# Designing a minibinder against riboflavin kinase

The target was riboflavin kinase from Sauria, the enzyme that phosphorylates riboflavin to make flavin mononucleotide.

Target sequence: MRRTVAAAAAGFGLRHRAARPRHGLAPVPTAGAMRHLPYFCRGEVVRGFGRGSKELGIPTANFSEQVVESFPSDISTGIYYGWACVGNGDVHKMVLSIGWNPYYKNVKKSVETHIIHTFKEDFYGEILSIAIVGYIRPEKNFDSLDELISEIQEDIAEAKRKLDLPEHLKLKEDNFFKMLGGTIVNGH

Starting binder, a helical protein of 68 residues: MTKEQIKYLERAVKLLAKVDPEDFPWILSKIKRNVEHGTGDKELMEVLEVFKKMNLKEMKKMIKELKQ

Backbone model:
């Protein structure tokens, strides 16, 4: 009987061998991520975490909770890449995270957007238009600042590479980004 | 601050100085998220509390002062 407990103890050693899979392995997209992509969304920009000084660029661009609630209920959490446009400006590459709100886990999702561009002025109150194009990886908890920075820089690099692929680059020119303000819709 | 905390902050500023300034708010956002989910260690929490109120120019100045 106590030997059955020893078999459970034998499992302890196996869990200490987990390697960091980012090196040499690409994450497999989940069905929830693939089923909804590309996903187009528009809403007012609210201030995300970070500093809005010109030296640091513009803080992350976020949607309101109400806009996030309109996302498909079964969209997978994780890190994504895509295209973003503020107002009637140019379309830029972006990295986006979908996660659970830490105070309402499994009930409310949170969405944070990083537009890979240095803006000269704040754009809060403008309309953010996005196309979520592809999936990078699940959210991950980091043990150190070194690991965190390395993984996030790899995400940005992957987003830049993936968005230059012809099949994804064509979405930069999608009429969705030309429709803000009604002018493009009326002027075909 | 302790000598150990200064060492962490100096290492952190050196790492962040290599990040494209355009990406800095994203890095800070992910540090904050890591801490909020209860998996950040004391190092990440200390980095967040120091840097969430700074721009890159201020961080570089802090590196100079910590090297004194």
């Amino acid at each position: 009987m106590r030997r059955t407990v020893a078999a459970a103890a034998a499992g302890f050693g196996l869990r200490h061998r987990a390697a960091r899979p980012r090196h040499g392995l690409a994450p497999v997209p989940t069905a929830g991520a693939m089923r909804h992509l590309p996903y187009f969304c528009r809403g007012e920009v609210v201030r995300g975490f970070g500093r809005g000084s010109k030296e640091l660029g513009i803080p992350t661009a976020n949607f309101s909770e109400q806009v996030v609630e309109s996302f498909p209920s079964d969209i997978s959490t994780g890190i994504y890449y895509g295209w973003a446009c503020v107002g009637n400006g140019d379309v830029h590459k972006m990295v986006l995270s979908i996660g659970w709100n830490p105070y309402y886990k499994n009930v409310k999702k949170s969405v944070e957007t990083h537009i890979i561009h240095t803006f000269k002025e704040d754009f809060y109150g403008e309309i953010l238009s996005i196309a979520i194009v592809g999936y990078i990886r699940p959210e991950k908890n980091f043990d150190s600042l070194d690991e965190l920075i390395s993984e996030i820089q790899e995400d940005i690099a992957e987003a830049k590479r993936k968005l230059d692929l012809p099949e994804h680059l064509k979405l930069k020119e999608d009429n969705f980004f030309k429709m803000l303000g009604g002018t493009i819709v009326n002027g075909h | 601050m302790t000598k150990e905390q200064i060492k962490y902050l100096e290492r952190a500023v050196k790492l962040l100085a290599k990040v494209d300034p355009e990406d800095f708010p994203w890095i800070l956002s992910k540090i904050k998220r890591n801490v909020e989910h209860g998996t950040g260690d004391k190092e990440l929490m200390e980095v967040l509390e120091v840097f969430k109120k700074m721009n890159l120019k201020e961080m570089k100045k802090m590196i100079k002062e910590l090297k004194q």

The site spanned target strands carrying Val95 to Trp100 and Ser110 to Ile115, a loop from Glu139 to Asp143, and a helix bearing Leu145, Ile149 and Ile152. The binder lay across it mainly through its second helix. Each round altered the template, meaning the best design so far, and was compared with it.

All structures and changes in binding described here were computed, and none was checked by experiment.

## Round 1: K30P

K30P made predicted binding far weaker. Binder Lys30 had hydrogen-bonded to target Ser97, formed a salt bridge with Glu112 and rested against Ile152. With proline, no reliable binding arrangement emerged. Proline cannot make those polar bonds and probably also distorted the second helix.

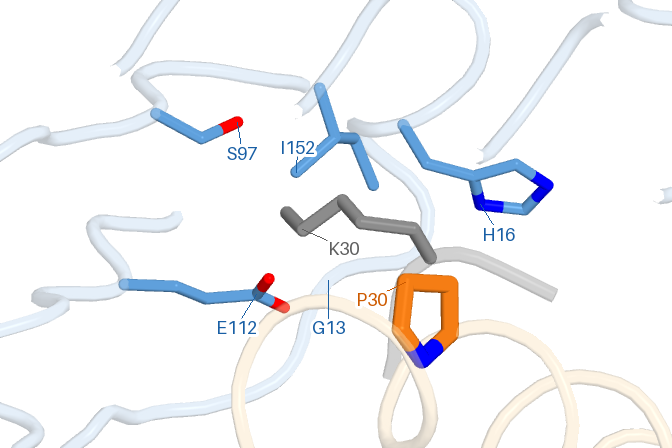
K30P near target Ser97, Glu112 and Ile152, with the old side chain in gray, the new one in orange and target residues in blue. Only one of the repeated predictions is pictured each time, with dashes for its possible hydrogen bonds; the discussion ignores those that don't recur across predictions.

## Round 2: F24I and L48V

Together, F24I and L48V left computed binding about level. Binder Phe24 had touched target Leu56, and Leu48, in the third helix, had touched target Phe49. Neither smaller replacement kept a stable contact, suggesting that this packing contributed little.

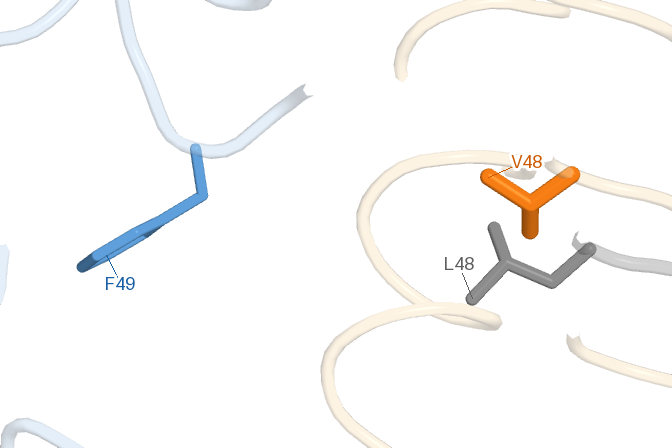
L48V beside target Phe49.

## Round 3: N55M

Computed binding went down with N55M. Asn55, in a binder loop, had leaned on target Leu56, whereas methionine found no lasting partner. Elsewhere, binder Arg33 lost its hydrogen bond to target Ser110 and Asn34 gained contact with target Leu148, so the cause may have been indirect.

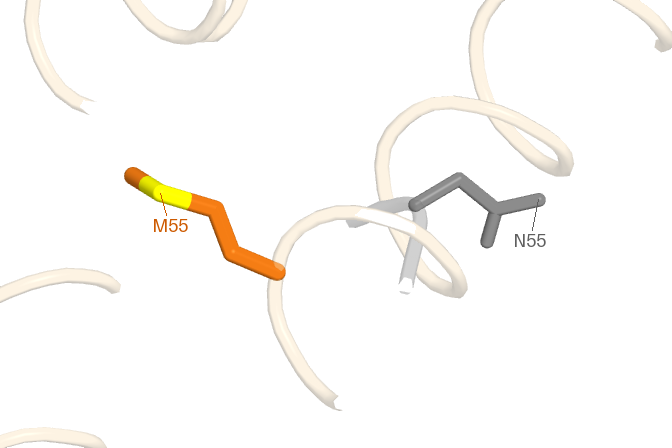
N55M, with the old binder overlaid on the new pose and no target residue near enough to draw.

## Round 4: E22F and H37R

E22F with H37R was expected to enhance affinity. At one end of the second helix, Phe22 packed against target Thr118, giving up glutamate's hydrogen bonds to it and contacts with Ile116 and His117. At the other end, Arg37 traded histidine's contact with target Pro102 for a salt bridge to Glu139 and hydrogen bonds to Asn141 and the Lys140 backbone. Binder Arg33 meanwhile lost its own bridge to Glu139.

A long, positive side chain plausibly suited this polar loop, but neither substitution was tested alone. Both entered the template.

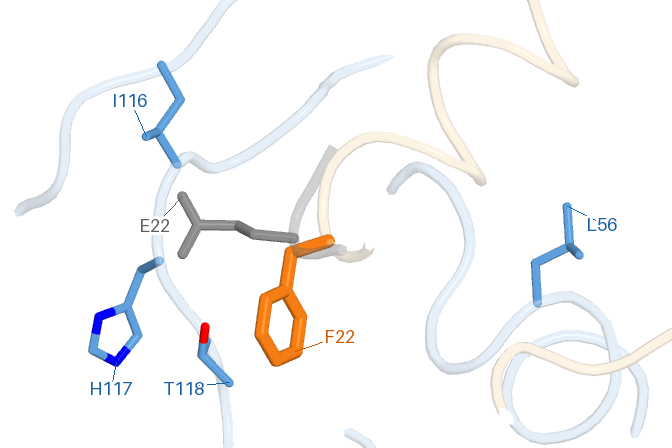
E22F with target Ile116, His117 and Thr118.

## Round 5: K30Q

Predicted binding was essentially unchanged by K30Q. Glutamine kept the hydrogen bond to target Ser97 and the packing against Ile152, but lost the salt bridge to Glu112. Reach and hydrogen bonding therefore seemed more important here than charge. The template retained lysine.

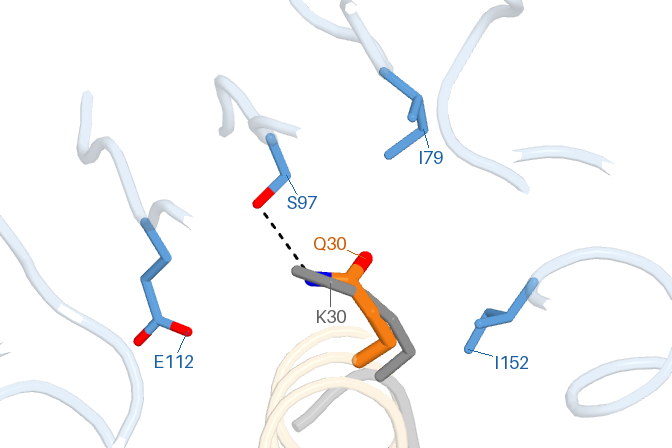
K30Q among target Ser97, Glu112 and Ile152.

## Round 6: N55S

N55S had little effect on computed binding. In this template, binder Asn55 only grazed target Lys54, Glu55 and Leu56, and serine grazed Glu55. Exchanging small polar residues at the fringe apparently cost little.

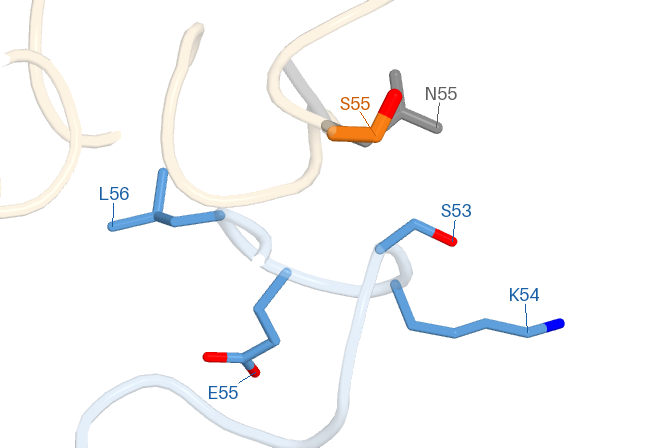
N55S near target Lys54, Glu55 and Leu56.

## Round 7: P25A and V47Y

Predicted binding was much weaker with P25A and V47Y. Binder Pro25 had packed against target Leu56 and Ile58, which alanine merely brushed. In the third helix, Tyr47 touched target Leu145, as valine had. Binder Trp26 also lost contact with target Thr113. Either the lost proline packing or crowding by tyrosine could have been responsible.

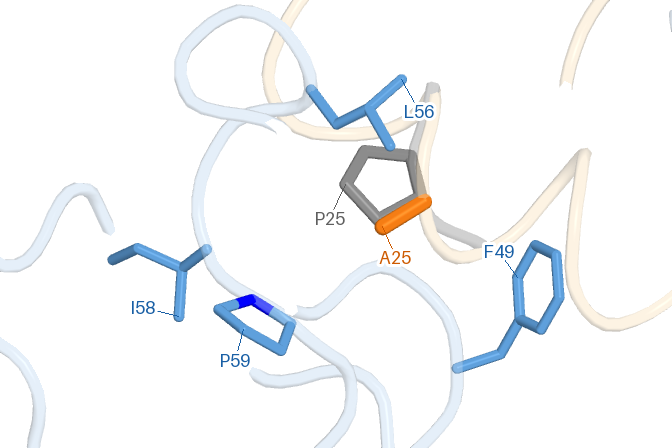
P25A with target Phe49, Leu56, Ile58 and Pro59.

## Round 8: R33Y and M59Y

The pair R33Y and M59Y was expected to reduce affinity. Tyr33 kept arginine's hydrogen bond to the target Trp100 backbone and added contacts with Gly99 and Glu139. Tyr59, in the fourth helix, packed against target Leu56 and Ile58, where methionine had hardly reached.

However, binder Ser29 lost its hydrogen bond to target Glu112, and Arg37 lost its bond to the Lys140 backbone. The rings may have gained contacts at their neighbours' expense.

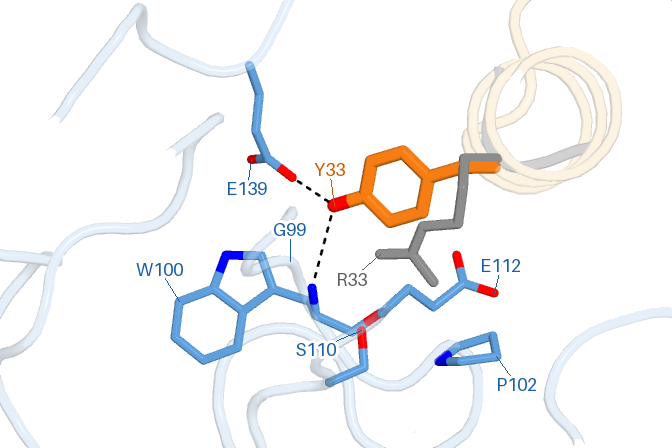
R33Y near target Gly99, Trp100 and Glu139.

## Round 9: L15H and F51V

With L15H and F51V, computed binding fell sharply. Leu15, in the first helix, had packed against target Leu145 and Asp146. Histidine kept both contacts, reached Ile149 and hydrogen-bonded to Asp146. In the third helix, Val51 lost phenylalanine's faint contact with target Leu56, while binder Arg33 lost its bond to the Trp100 backbone.

A polar ring may have suited the largely hydrophobic patch poorly, or shrinking Phe51 may have loosened the binder's core.

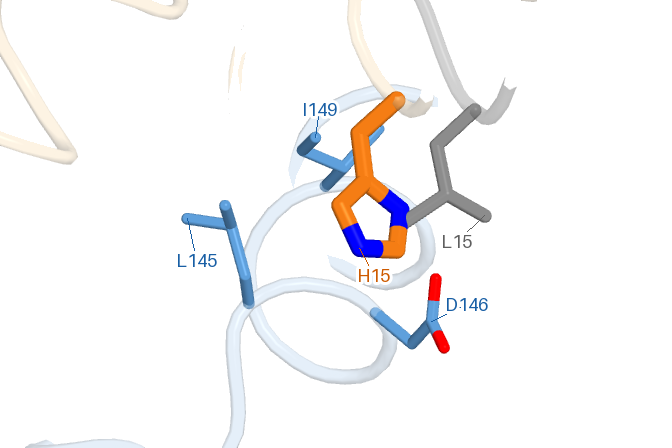
L15H against target Leu145, Asp146 and Ile149.

## Round 10: N34D

N34D greatly weakened predicted binding. Binder Asn34 had packed against target Asn141 and Phe142 and hydrogen-bonded to the Phe142 backbone. Aspartate lost these contacts, the binder shifted, and its Lys30 separated from target Ser97 and Glu112. Aspartate resembles asparagine in shape but is charged and lacks its hydrogen-bond donor, which likely explained the loss.

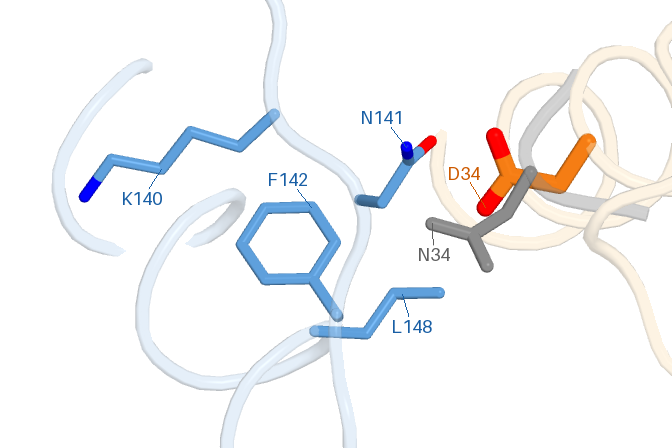
N34D beside target Asn141, Phe142 and Leu148.

## Round 11: P25A and W26F

Combining P25A with W26F lowered computed binding steeply. Binder Trp26 had lain across the target strands, touching Val95 to Ser97 and Glu112 to His114. Phenylalanine reached only Val95, His114 and Ile152, while Ala25 touched target Pro59 instead of Leu56 and Ile58. The smaller ring probably underfilled the site, though P25A had also appeared in round 7 and may have contributed.

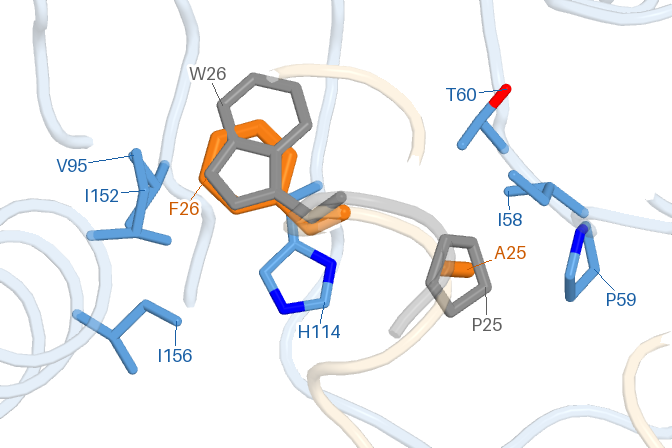
W26F and P25A with target Ile58, Pro59, Val95, His114 and Ile152.

## Round 12: G38Q

Computed binding went up with G38Q. Gly38, at the end of the second helix, had made no stable target contact, whereas glutamine hydrogen-bonded to the target Phe142 backbone. The binder shifted, bringing its Tyr8 and Arg11 against target Leu145, and its Leu15 against Ile149 in place of Leu16. Both the new bond and the reseating may have helped. Gln38 joined the template.

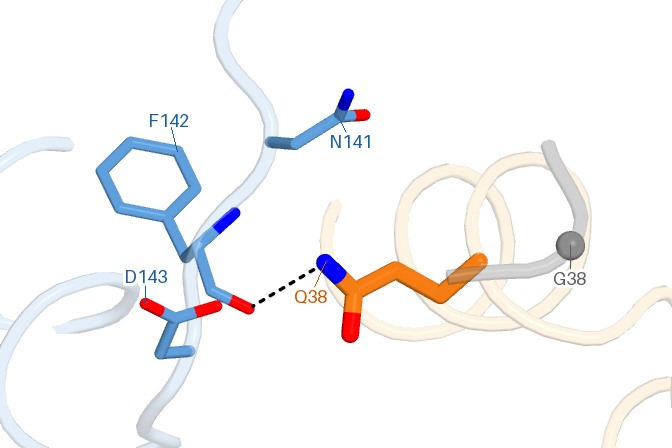
G38Q alongside target Asn141, Phe142 and Asp143.

## Round 13: F22N

F22N made no appreciable difference to predicted binding. Binder Phe22 had by now settled against target His114, Ile116, His117 and Thr118. Asparagine replaced that packing with a hydrogen bond to Thr118, so an aromatic ring seemed optional. Phe22 stayed in the template.

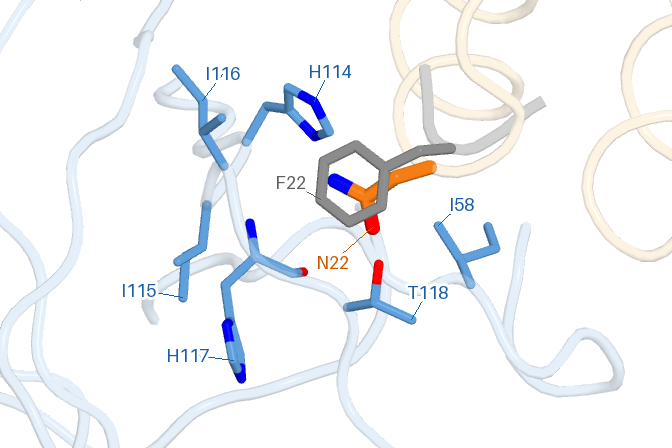
F22N near target His114, Ile116, His117 and Thr118.

## Round 14: V19F and K30R

Predicted binding was weaker after V19F and K30R. Phe19, in a binder loop, packed against target Ile149 and Gln153, which valine had only skimmed. Arg30 preserved lysine's interactions with target Ser97, Glu112 and Ile152. Yet binder Phe22, Asp23 and Trp26 lost contact with target Ile116, Ile156 and Thr113, respectively. Added bulk at either position may have nudged the helix.

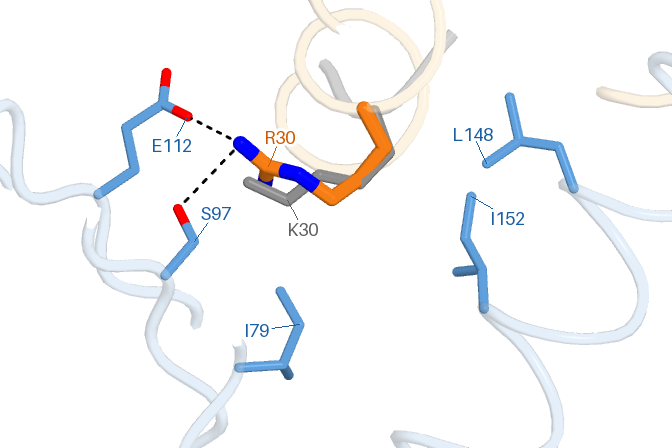
K30R among target Ser97, Glu112 and Ile152.

## Round 15: N34Q and R37Q

Computed binding held roughly steady with N34Q and R37Q. Gln34 kept the hydrogen bond to the target Phe142 backbone and added packing against Asn141. Gln37 lost arginine's salt bridge to target Glu139 and its hydrogen bonds to the loop. Either those bonds were dispensable in this template or Gln34 compensated. Neither substitution was kept.

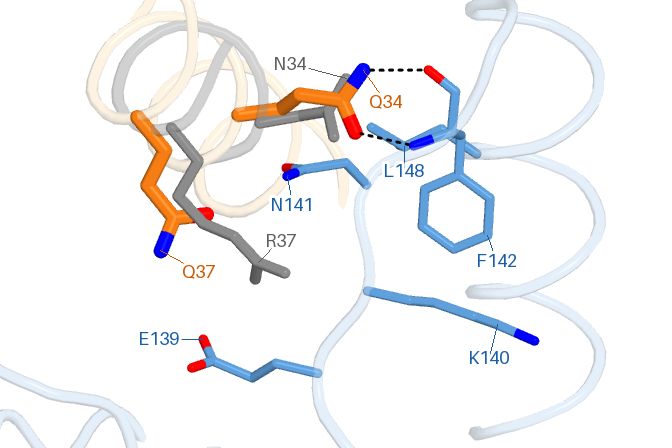
N34Q and R37Q along the target loop from Glu139 to Phe142.

## Round 16: N34L

N34L was expected to reduce affinity. Leucine still touched target Leu148 but lost both the packing and the backbone hydrogen bond at Phe142. Binder Arg11 and Ile31 also lost contact with target Leu145 and Leu148, respectively. Taken with the aspartate and glutamine variants, this suggested that position 34 needed a neutral amide.

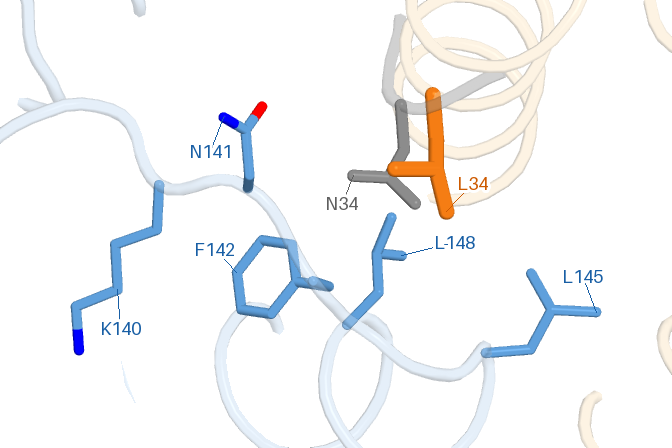
N34L near target Phe142, Leu145 and Leu148.

## Round 17: W26K

Predicted binding became far weaker with W26K, and no dependable complex was obtained. Binder Trp26 had covered the target strands from Val95 to His114 and reached Ile156. A flexible, charged lysine was presumably a poor replacement for that broad ring.

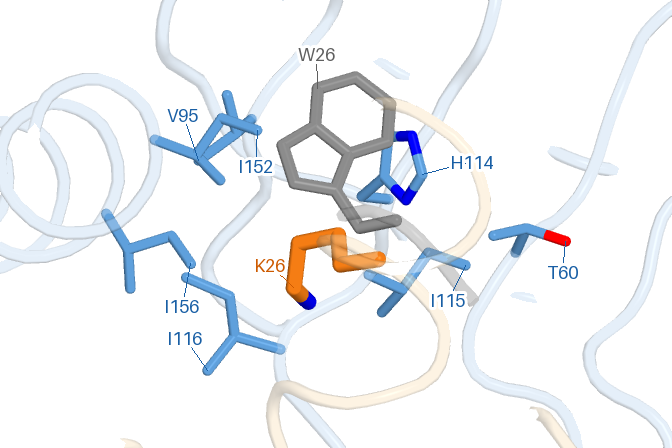
W26K with target Val95, His114, Ile152 and Ile156.

## Round 18: K53S

K53S left computed binding much as before. Lys53, in the third helix, had only brushed target Phe49 and Leu56, and serine brushed Gly52, consistent with a peripheral position.

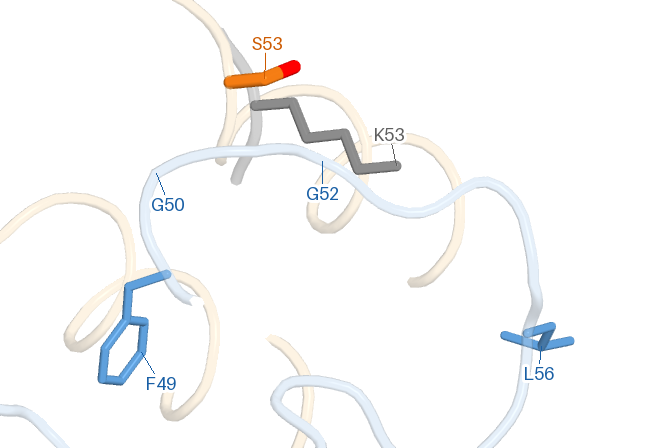
K53S near target Phe49, Gly52 and Leu56.

## The final design

The best design came from round 12 and carried E22F, H37R and G38Q. Its predicted binding was far stronger than that of the starting binder, and its interface was modelled with confidence.

Final sequence: MTKEQIKYLERAVKLLAKVDPFDFPWILSKIKRNVERQTGDKELMEVLEVFKKMNLKEMKKMIKELKQ

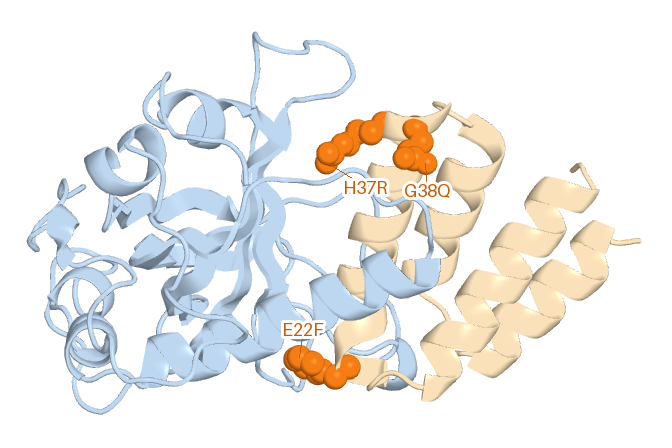
The final complex, with the target in pale blue, the binder in pale orange and side chains that differ from the start as orange spheres.

## What the predictions favored

The binder's second helix carried most of the interface. The predictions favored tryptophan at position 26 over the target strands, and a long hydrogen-bonding side chain at 30, lysine or glutamine, reaching target Ser97. Toward the target Phe142 backbone, they favored neutral amides: asparagine or possibly glutamine at 34, and glutamine at 38. Arg37 complemented target Glu139 without appearing indispensable, and position 22 accepted phenylalanine or asparagine.

Binder Leu15, Ile27 and Ile31 covered the hydrophobic face of the target helix. Keeping Leu15 and Pro25 looked prudent, although they were changed only in pairs.

The clearest things to avoid were proline at 30, lysine at 26, and aspartate or leucine at 34. Methionine at 55 was also disfavored, as were the pairs that put new aromatic rings at 19, 33, 47 or 59, even where those rings added contacts.